# Replacements in a minibinder against a bacterial DUF99 family protein

The surface that the binder covered on its target, a bacterial DUF99 family protein, consisted of a helical stretch, neighbouring strands and the loops around them. It offered hydrophobic leucine, isoleucine and valine side chains, a pair of glycines, and several polar and charged groups.

Target sequence: MNRRITHVAGFDDAPFPRDHRGPVLVVGTVFAGSRLEGVLSTRVRRDGINATERLARSLTGSRHFPQLQAILLQGIAFAGFNVVDLAALHRETGLPVLVVARRPPDLAAIRRALLEHVPGGLRKWRLIEAAGPMEPIAGVQVQRQGLDPEDARMLVEALQIHGKLPEPLRTAHLIAGGIATGESRHRP

Starting sequence of the 85-residue minibinder: MSKEKYEKIKEKLKKIFKYFKISEDRFEYIIKEVKKMSKENFKMVIGAIVALLPEELDDDDDDDDDDSSSFKKLMKALYSLLLNS

Computed backbone of the complex, before any changes:
Amino acid sequence: MNRRITHVAGFDDAPFPRDHRGPVLVVGTVFAGSRLEGVLSTRVRRDGINATERLARSLTGSRHFPQLQAILLQGIAFAGFNVVDLAALHRETGLPVLVVARRPPDLAAIRRALLEHVPGGLRKWRLIEAAGPMEPIAGVQVQRQGLDPEDARMLVEALQIHGKLPEPLRTAHLIAGGIATGESRHRP
Amino acid sequence: MSKEKYEKIKEKLKKIFKYFKISEDRFEYIIKEVKKMSKENFKMVIGAIVALLPEELDDDDDDDDDDSSSFKKLMKALYSLLLNS
Repeated sequence: MNRRITHVAGFDDAPFPRDHRGPVLVVGTVFAGSRLEGVLSTRVRRDGINATERLARSLTGSRHFPQLQAILLQGIAFAGFNVVDLAALHRETGLPVLVVARRPPDLAAIRRALLEHVPGGLRKWRLIEAAGPMEPIAGVQVQRQGLDPEDARMLVEALQIHGKLPEPLRTAHLIAGGIATGESRHRP
Repeated sequence: MSKEKYEKIKEKLKKIFKYFKISEDRFEYIIKEVKKMSKENFKMVIGAIVALLPEELDDDDDDDDDDSSSFKKLMKALYSLLLNS
């Protein structure tokens, strides 16, 4: 296995109003080490089931794909409860996948919400379970597919350039936040 | 980024943000993030925001009197500022 991972993509979704019913923007950033090489975008259905497919397409259709070595996700769910199937994303792209969270999620609360209030919530909960446990690595919480813990630690640590959040995820968040500001000038 | 370049960028951004009436909290957040980034990475970020904003905000055929100015015009001004620094 190539132990030096330098080319990665990180994804985060843009904030959206609680009553929003359309597609939600997802921003991807392509990094080579500390250098931002490109920006990807796609859209996923709020609380839908298409995040895995849309992320995979944005990656495989990109000119950056031949150099990519790993995928980082800001959380396992996009646009509310559009839950990513990590095994499928790994299979479709051939790339290791890391889900990163700043804090351990309240999995019991997430399970209750999915099973009690979300149509199709059992399937989505099973995807979260299949992603495996949240592991503390380098001061963040990680779920991983296709990368062992030692390599995941090395990758996360290399990307913590300006704080605990890996730089591709931090940068995707900044771009997504900038776009949301342009859409909502009256935000307090 | 050098301290001298940072201060020049900060002053130019302050004028642009005041013109567009963006809150002090938002200004301080942006300044903090500019200080952390390389000039090249920040240029890419601003360029991406410009490219991803809705096109209808950019297609006004007359922009001489539009005081509500699209956010896209703000981002283009920031991009130009970064190119000239």

At the start, binder helix 2 lay against target H162, R170, L174 and T181, while helix 3 ran from target L36 across V39 and I175 to I179. Each step was compared with the parent sequence, meaning the best design up to that point. All structures and binding outcomes here were computational estimates, and none was measured.

## Step 1: N41Q

The N41Q replacement was predicted to bind worse. In helix 3, binder N41 had hydrogen-bonded to the backbone of target S34 and L36, whereas the variant could not be placed reliably. Glutamine carries the same amide one carbon farther out, a reach that may have fitted this pose poorly.

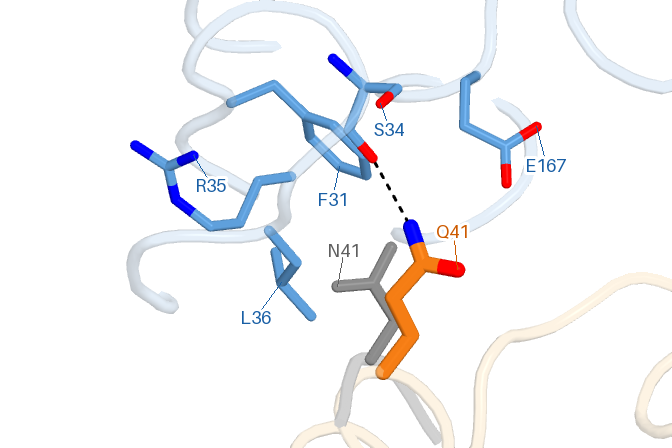
Close-up of N41Q, with the old side chain in gray, the new one in orange and target residues, including S34, R35 and L36, in blue. Each close-up shows one of several predicted models, with close polar atoms joined by dashes; the text goes by what most predictions agree on, which may be fewer bonds.

## Step 2: K36Y and L53V

Together, K36Y and L53V were predicted to be neutral and were not kept. In helix 2, binder Y36 retained the backbone hydrogen bond to target H162 and removed a positive charge near target R170. In the loop after helix 3, V53 touched target I179 as leucine had. The pose shifted and binder V45 reached target L174, without a net advantage.

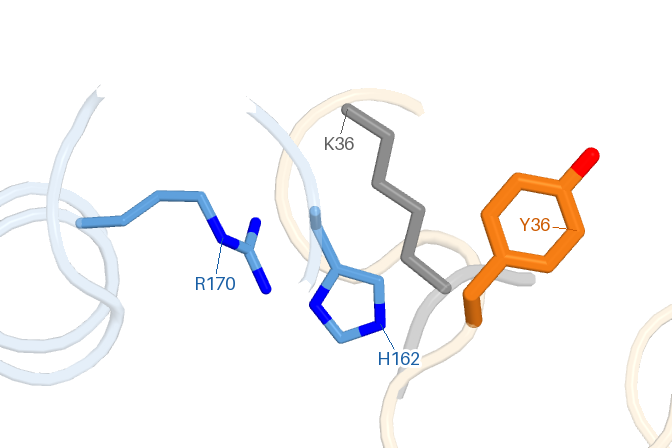
Close-up of K36Y with target H162 and R170.

## Step 3: K36R and A48K

The variant with K36R and A48K came out far behind in the prediction, with no dependable pose. Binder A48, in helix 3, had nestled against target V39 and I175, where a long, charged lysine would probably fit badly. Arginine also preserved the positive charge that had sat near target R170. The two effects could not be separated.

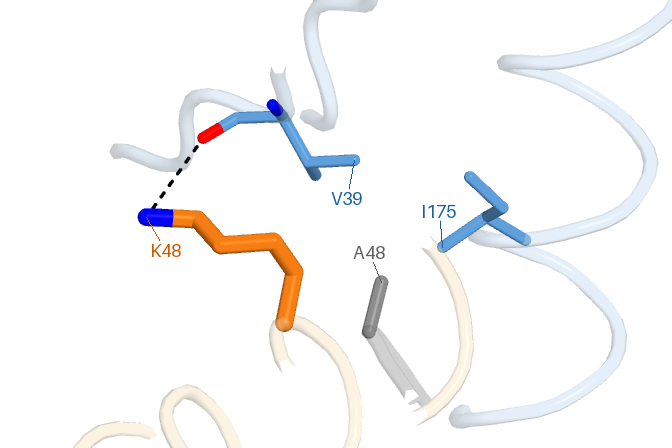
Close-up of A48K with target V39 and I175.

## Step 4: A48P and F71Y

Combining A48P with F71Y gave a large predicted loss and left the binder's position uncertain. Proline lacks the backbone hydrogen that a helix uses, so it may have distorted helix 3. Binder F71, in helix 5, had rested on target T181 and G182, and the added hydroxyl could also have contributed.

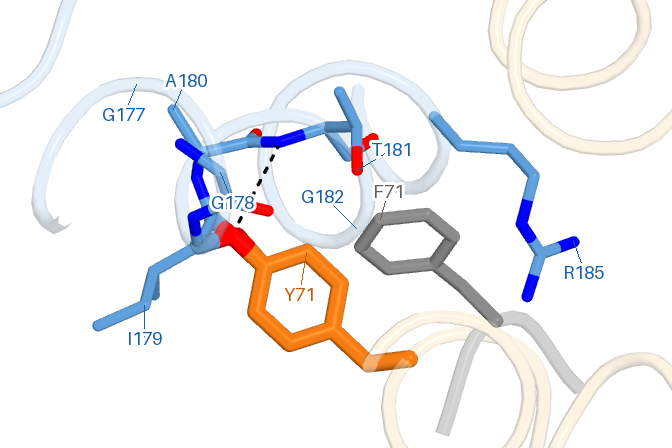
Close-up of F71Y with target G177 through G182 and R185.

## Step 5: V45I and L52M

The pairing of V45I and L52M was inferior by the score. In helix 3, binder V45 had contacted target I175, and L52 had contacted target S41 and I179. Both replacements stayed hydrophobic, which suggested a problem of shape, but no trustworthy pose emerged and neither was tested alone.

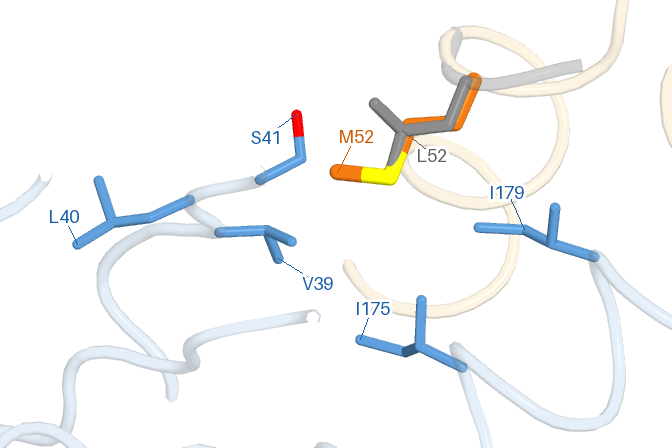
Close-up of L52M with target V39, S41, I175 and I179.

## Step 6: A48V

On its own, A48V was predicted to be strongly deleterious. Alanine's methyl group had fitted against target V39 and I175, but with valine the complex could not be modelled confidently. Valine is bulkier and less comfortable in a helix. A need for a small, helix-friendly residue would account for all the variants at this position.

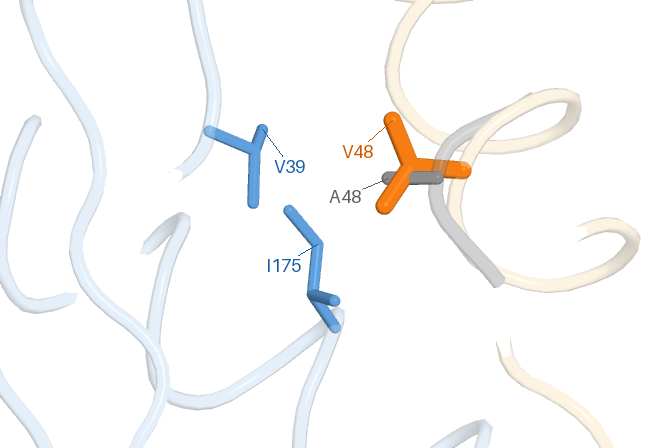
Close-up of A48V with target V39 and I175.

## Step 7: L53N and D59E

With L53N and D59E, the design came out far ahead in the prediction and became the parent sequence. Binder N53 preserved leucine's contact with target I179 and added hydrogen bonds to the backbone of target G178 and A180. Loop position 59 had no consistent target contact before or after.

The pose also moved, bringing binder I22 onto target G178, and binder R26 and I30 onto target G177. Binder K36 lost its hydrogen bond to target H162 and its proximity to target R170, while L52 left target S41. An amide pairing with accessible backbone was a plausible source of the gain, although L53N was never tested alone.

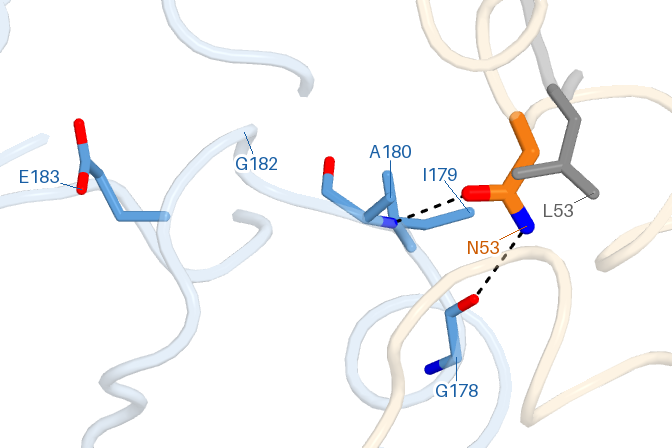
Close-up of L53N with target G178, I179 and A180.

## Step 8: N41Q

Made in the new parent sequence, N41Q was predicted to bind better and was carried forward. Binder Q41 kept the hydrogen bond to the backbone of target S34 and still leaned on target L36. It gave up the hydrogen bond to L36 and the contact with target R35, and binder M44 lost contact with target G38.

These contacts did not explain the gain. Perhaps the shifted pose suited the longer side chain, which would reconcile this result with step 1: a replacement's effect can depend on its background.

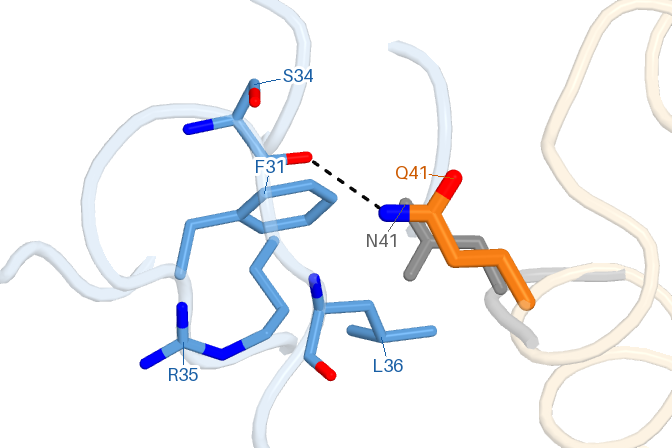
Close-up of N41Q with target F31, S34, R35 and L36.

## Step 9: F20M

F20M produced a predicted loss. In helix 1, binder F20 had only grazed target G178 and A180, whereas methionine settled against A180. The firmer contact did not account for the outcome, though the aromatic ring may have supported the binder's own fold.

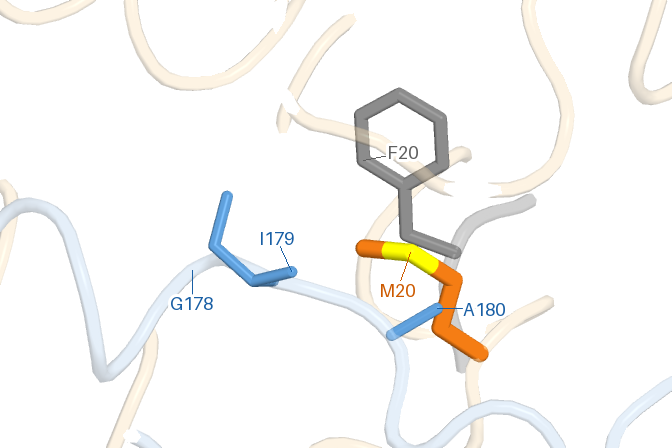
Close-up of F20M with target G178, I179 and A180.

## Step 10: M37D

M37D left the prediction about level, so the parent sequence stood. Binder loop residue M37 had brushed target E167, R170 and T171. Aspartate formed a salt bridge with target R170 and a hydrogen bond to target H162, but approached the negatively charged E167, and binder Q41 lost its bond to target S34. These effects may have cancelled.

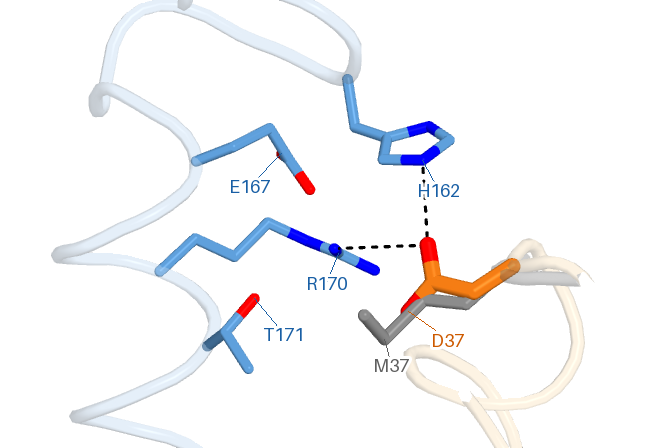
Close-up of M37D with target H162, E167, R170 and T171.

## Step 11: I49V

The I49V variant was far inferior by the score and had no reliable pose. Binder I49, in helix 3, had pressed against target I175 and G178. Because glycine offers no side chain, its partner must reach the backbone, and valine may have fallen short.

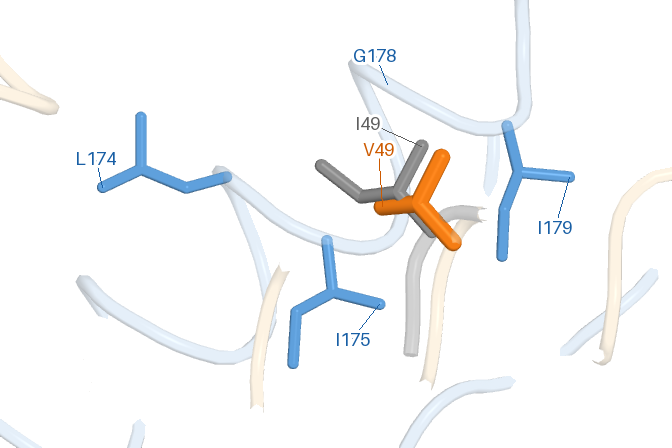
Close-up of I49V with target L174, I175, G178 and I179.

## Step 12: I49E

I49E was predicted to bind far worse, and its placement was unresolved. Glutamate would have put a charge against target I175 and G178, where shedding water is probably costly. Together with step 11, this suggested that the position needed both hydrophobicity and sufficient size.

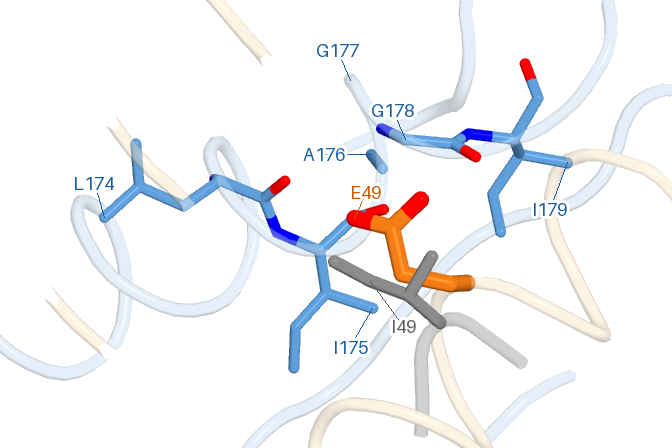
Close-up of I49E laid onto the parent's pose, with target L174 through I179.

## Step 13: R26S

A large predicted loss followed R26S. From helix 2, binder R26 had lain against target G177 and hydrogen-bonded to its backbone. Serine was probably too short to do either, although the variant gave no dependable structure to inspect.

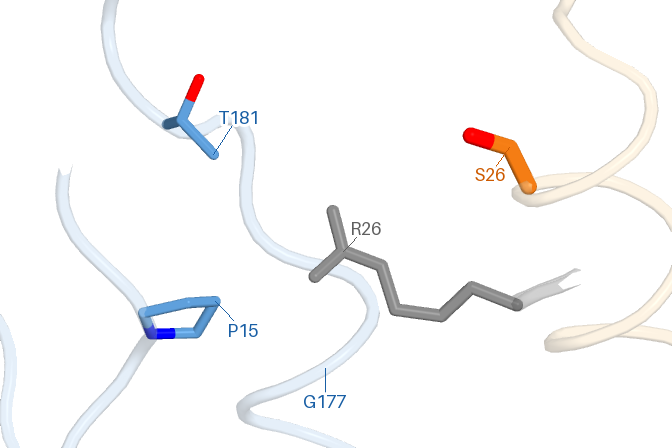
Close-up of R26S laid onto the parent's pose, with target P15, G177 and T181.

## Step 14: Y19F and M37D

Y19F with M37D was predicted to be neutral, and neither was retained. Binder D37 again engaged target H162 and R170 while sitting near E167. Binder Q41 lost its bond to target S34, and K36 came away from target H162. Position 19, in helix 1, made no lasting target contact, and the resemblance to step 10 suggested that its hydroxyl mattered little.

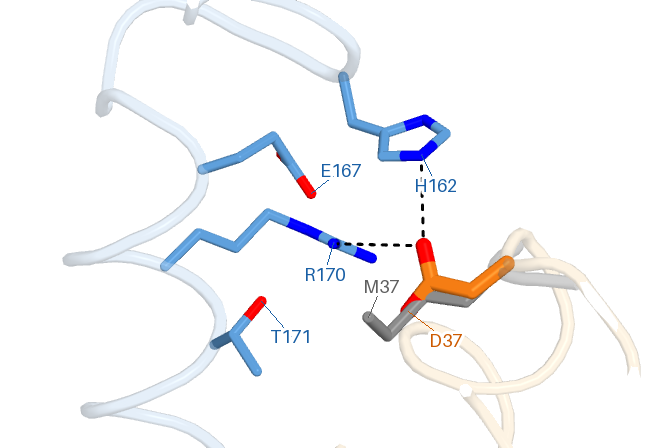
Close-up of M37D with target H162, E167, R170 and T171.

## Step 15: I22T

I22T fell far behind the parent sequence in the prediction. Binder loop residue I22 had covered target G178, and with threonine no convincing pose was found. The smaller, more polar side chain presumably covered that glycine poorly.

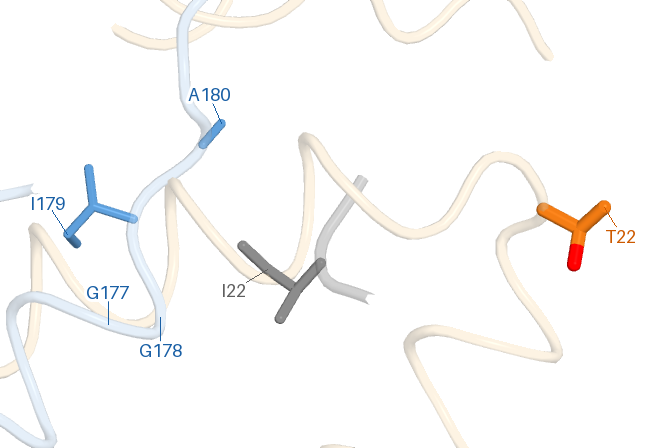
Close-up of I22T laid onto the parent's pose, with target G177 through A180.

## Step 16: I22V

I22V was predicted to be strongly deleterious. The binder shifted, and V22 held no stable contact with target G178 or any other target residue. Since valine is hydrophobic, lost reach offered a better explanation than polarity alone for both replacements here.

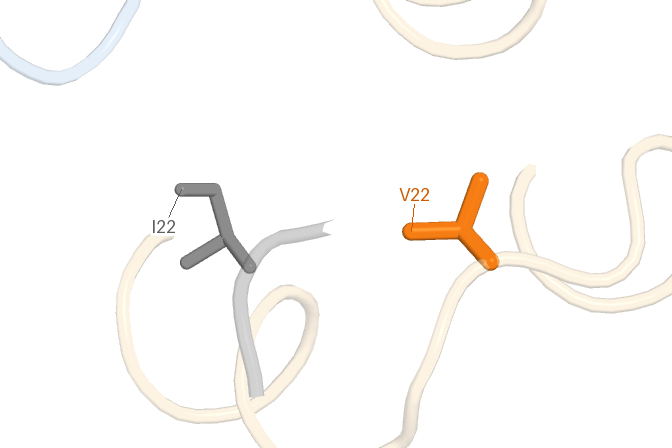
Close-up of I22V, with the parent binder laid onto the variant's pose.

## Step 17: M44K and D65Y

The design carrying M44K and D65Y was predicted to bind far worse. In helix 3, binder M44 had rested on target L36 and E37, but lysine found no steady partner. Loop position 65, previously without a regular contact, skimmed target R45 as tyrosine. The pose changed, and binder I22 left target G178. Losing methionine's hydrophobic contact was a possible cause, but neither replacement was isolated.

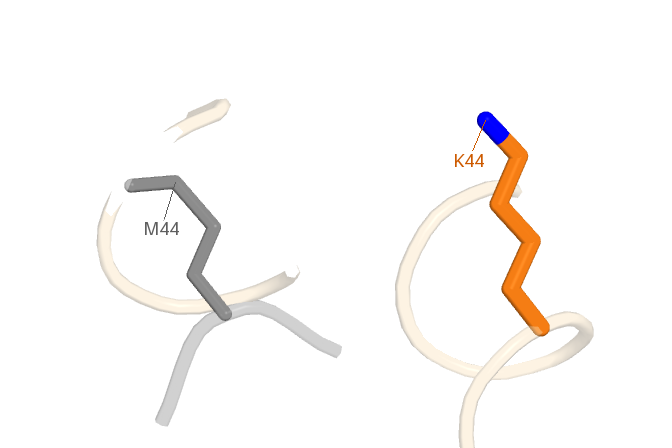
Close-up of M44K, with the parent binder laid onto the variant's pose.

## Step 18: K21L

K21L was inferior by the score. Binder loop residue K21 had touched target S184, while leucine touched target R185 instead. That exchange offered no clear explanation, though a polar side chain may have suited these surroundings better.

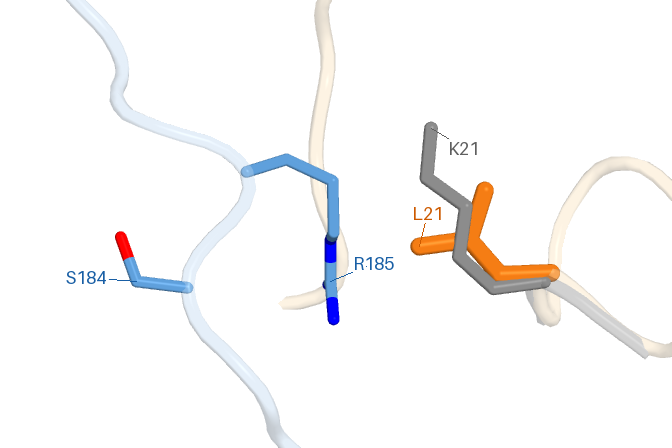
Close-up of K21L with target S184 and R185.

## The final design and what the predictions favored

The best design was the one from step 8, carrying N41Q, L53N and D59E. It was predicted to bind far better than the start, with a confidently modelled interface.

Final sequence: MSKEKYEKIKEKLKKIFKYFKISEDRFEYIIKEVKKMSKEQFKMVIGAIVALNPEELDEDDDDDDDDSSSFKKLMKALYSLLLNS

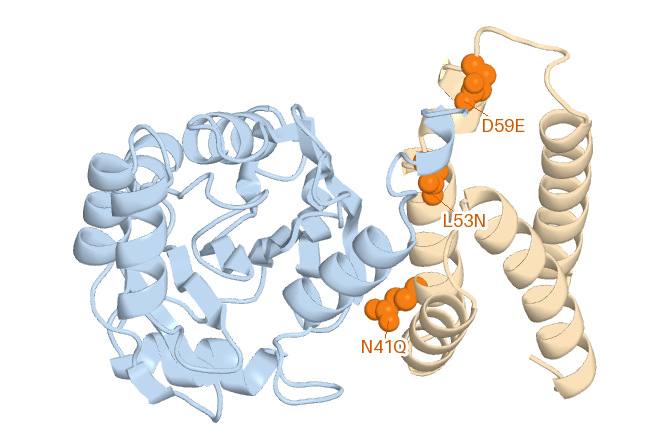
The whole final complex, with the target in pale blue, the binder in pale orange and side chains that differ from the start as orange spheres.

The predictions favored close coverage of target G177 and G178, with isoleucine at binder positions 22 and 49 and a long, hydrogen-bonding arginine at 26. Against target V39 and I175, they favored a small alanine at 48. Binder Y29, V34, M44 and V45 supplied further packing on target L174, L36 and I175, and binder E33 paired with target R170, although none of these was varied alone.

Amides facing the target's backbone completed the preferred interface: asparagine at 53 for target G178 and A180, introduced alongside D59E, and glutamine at 41 for target S34, favored only after that pair was in place. The predictions argued against shortening binder residues 22, 26 or 49, enlarging 48, or putting charge into the hydrophobic contacts, and less strongly against F20M and K21L. An extra salt bridge from position 37 brought no predicted benefit.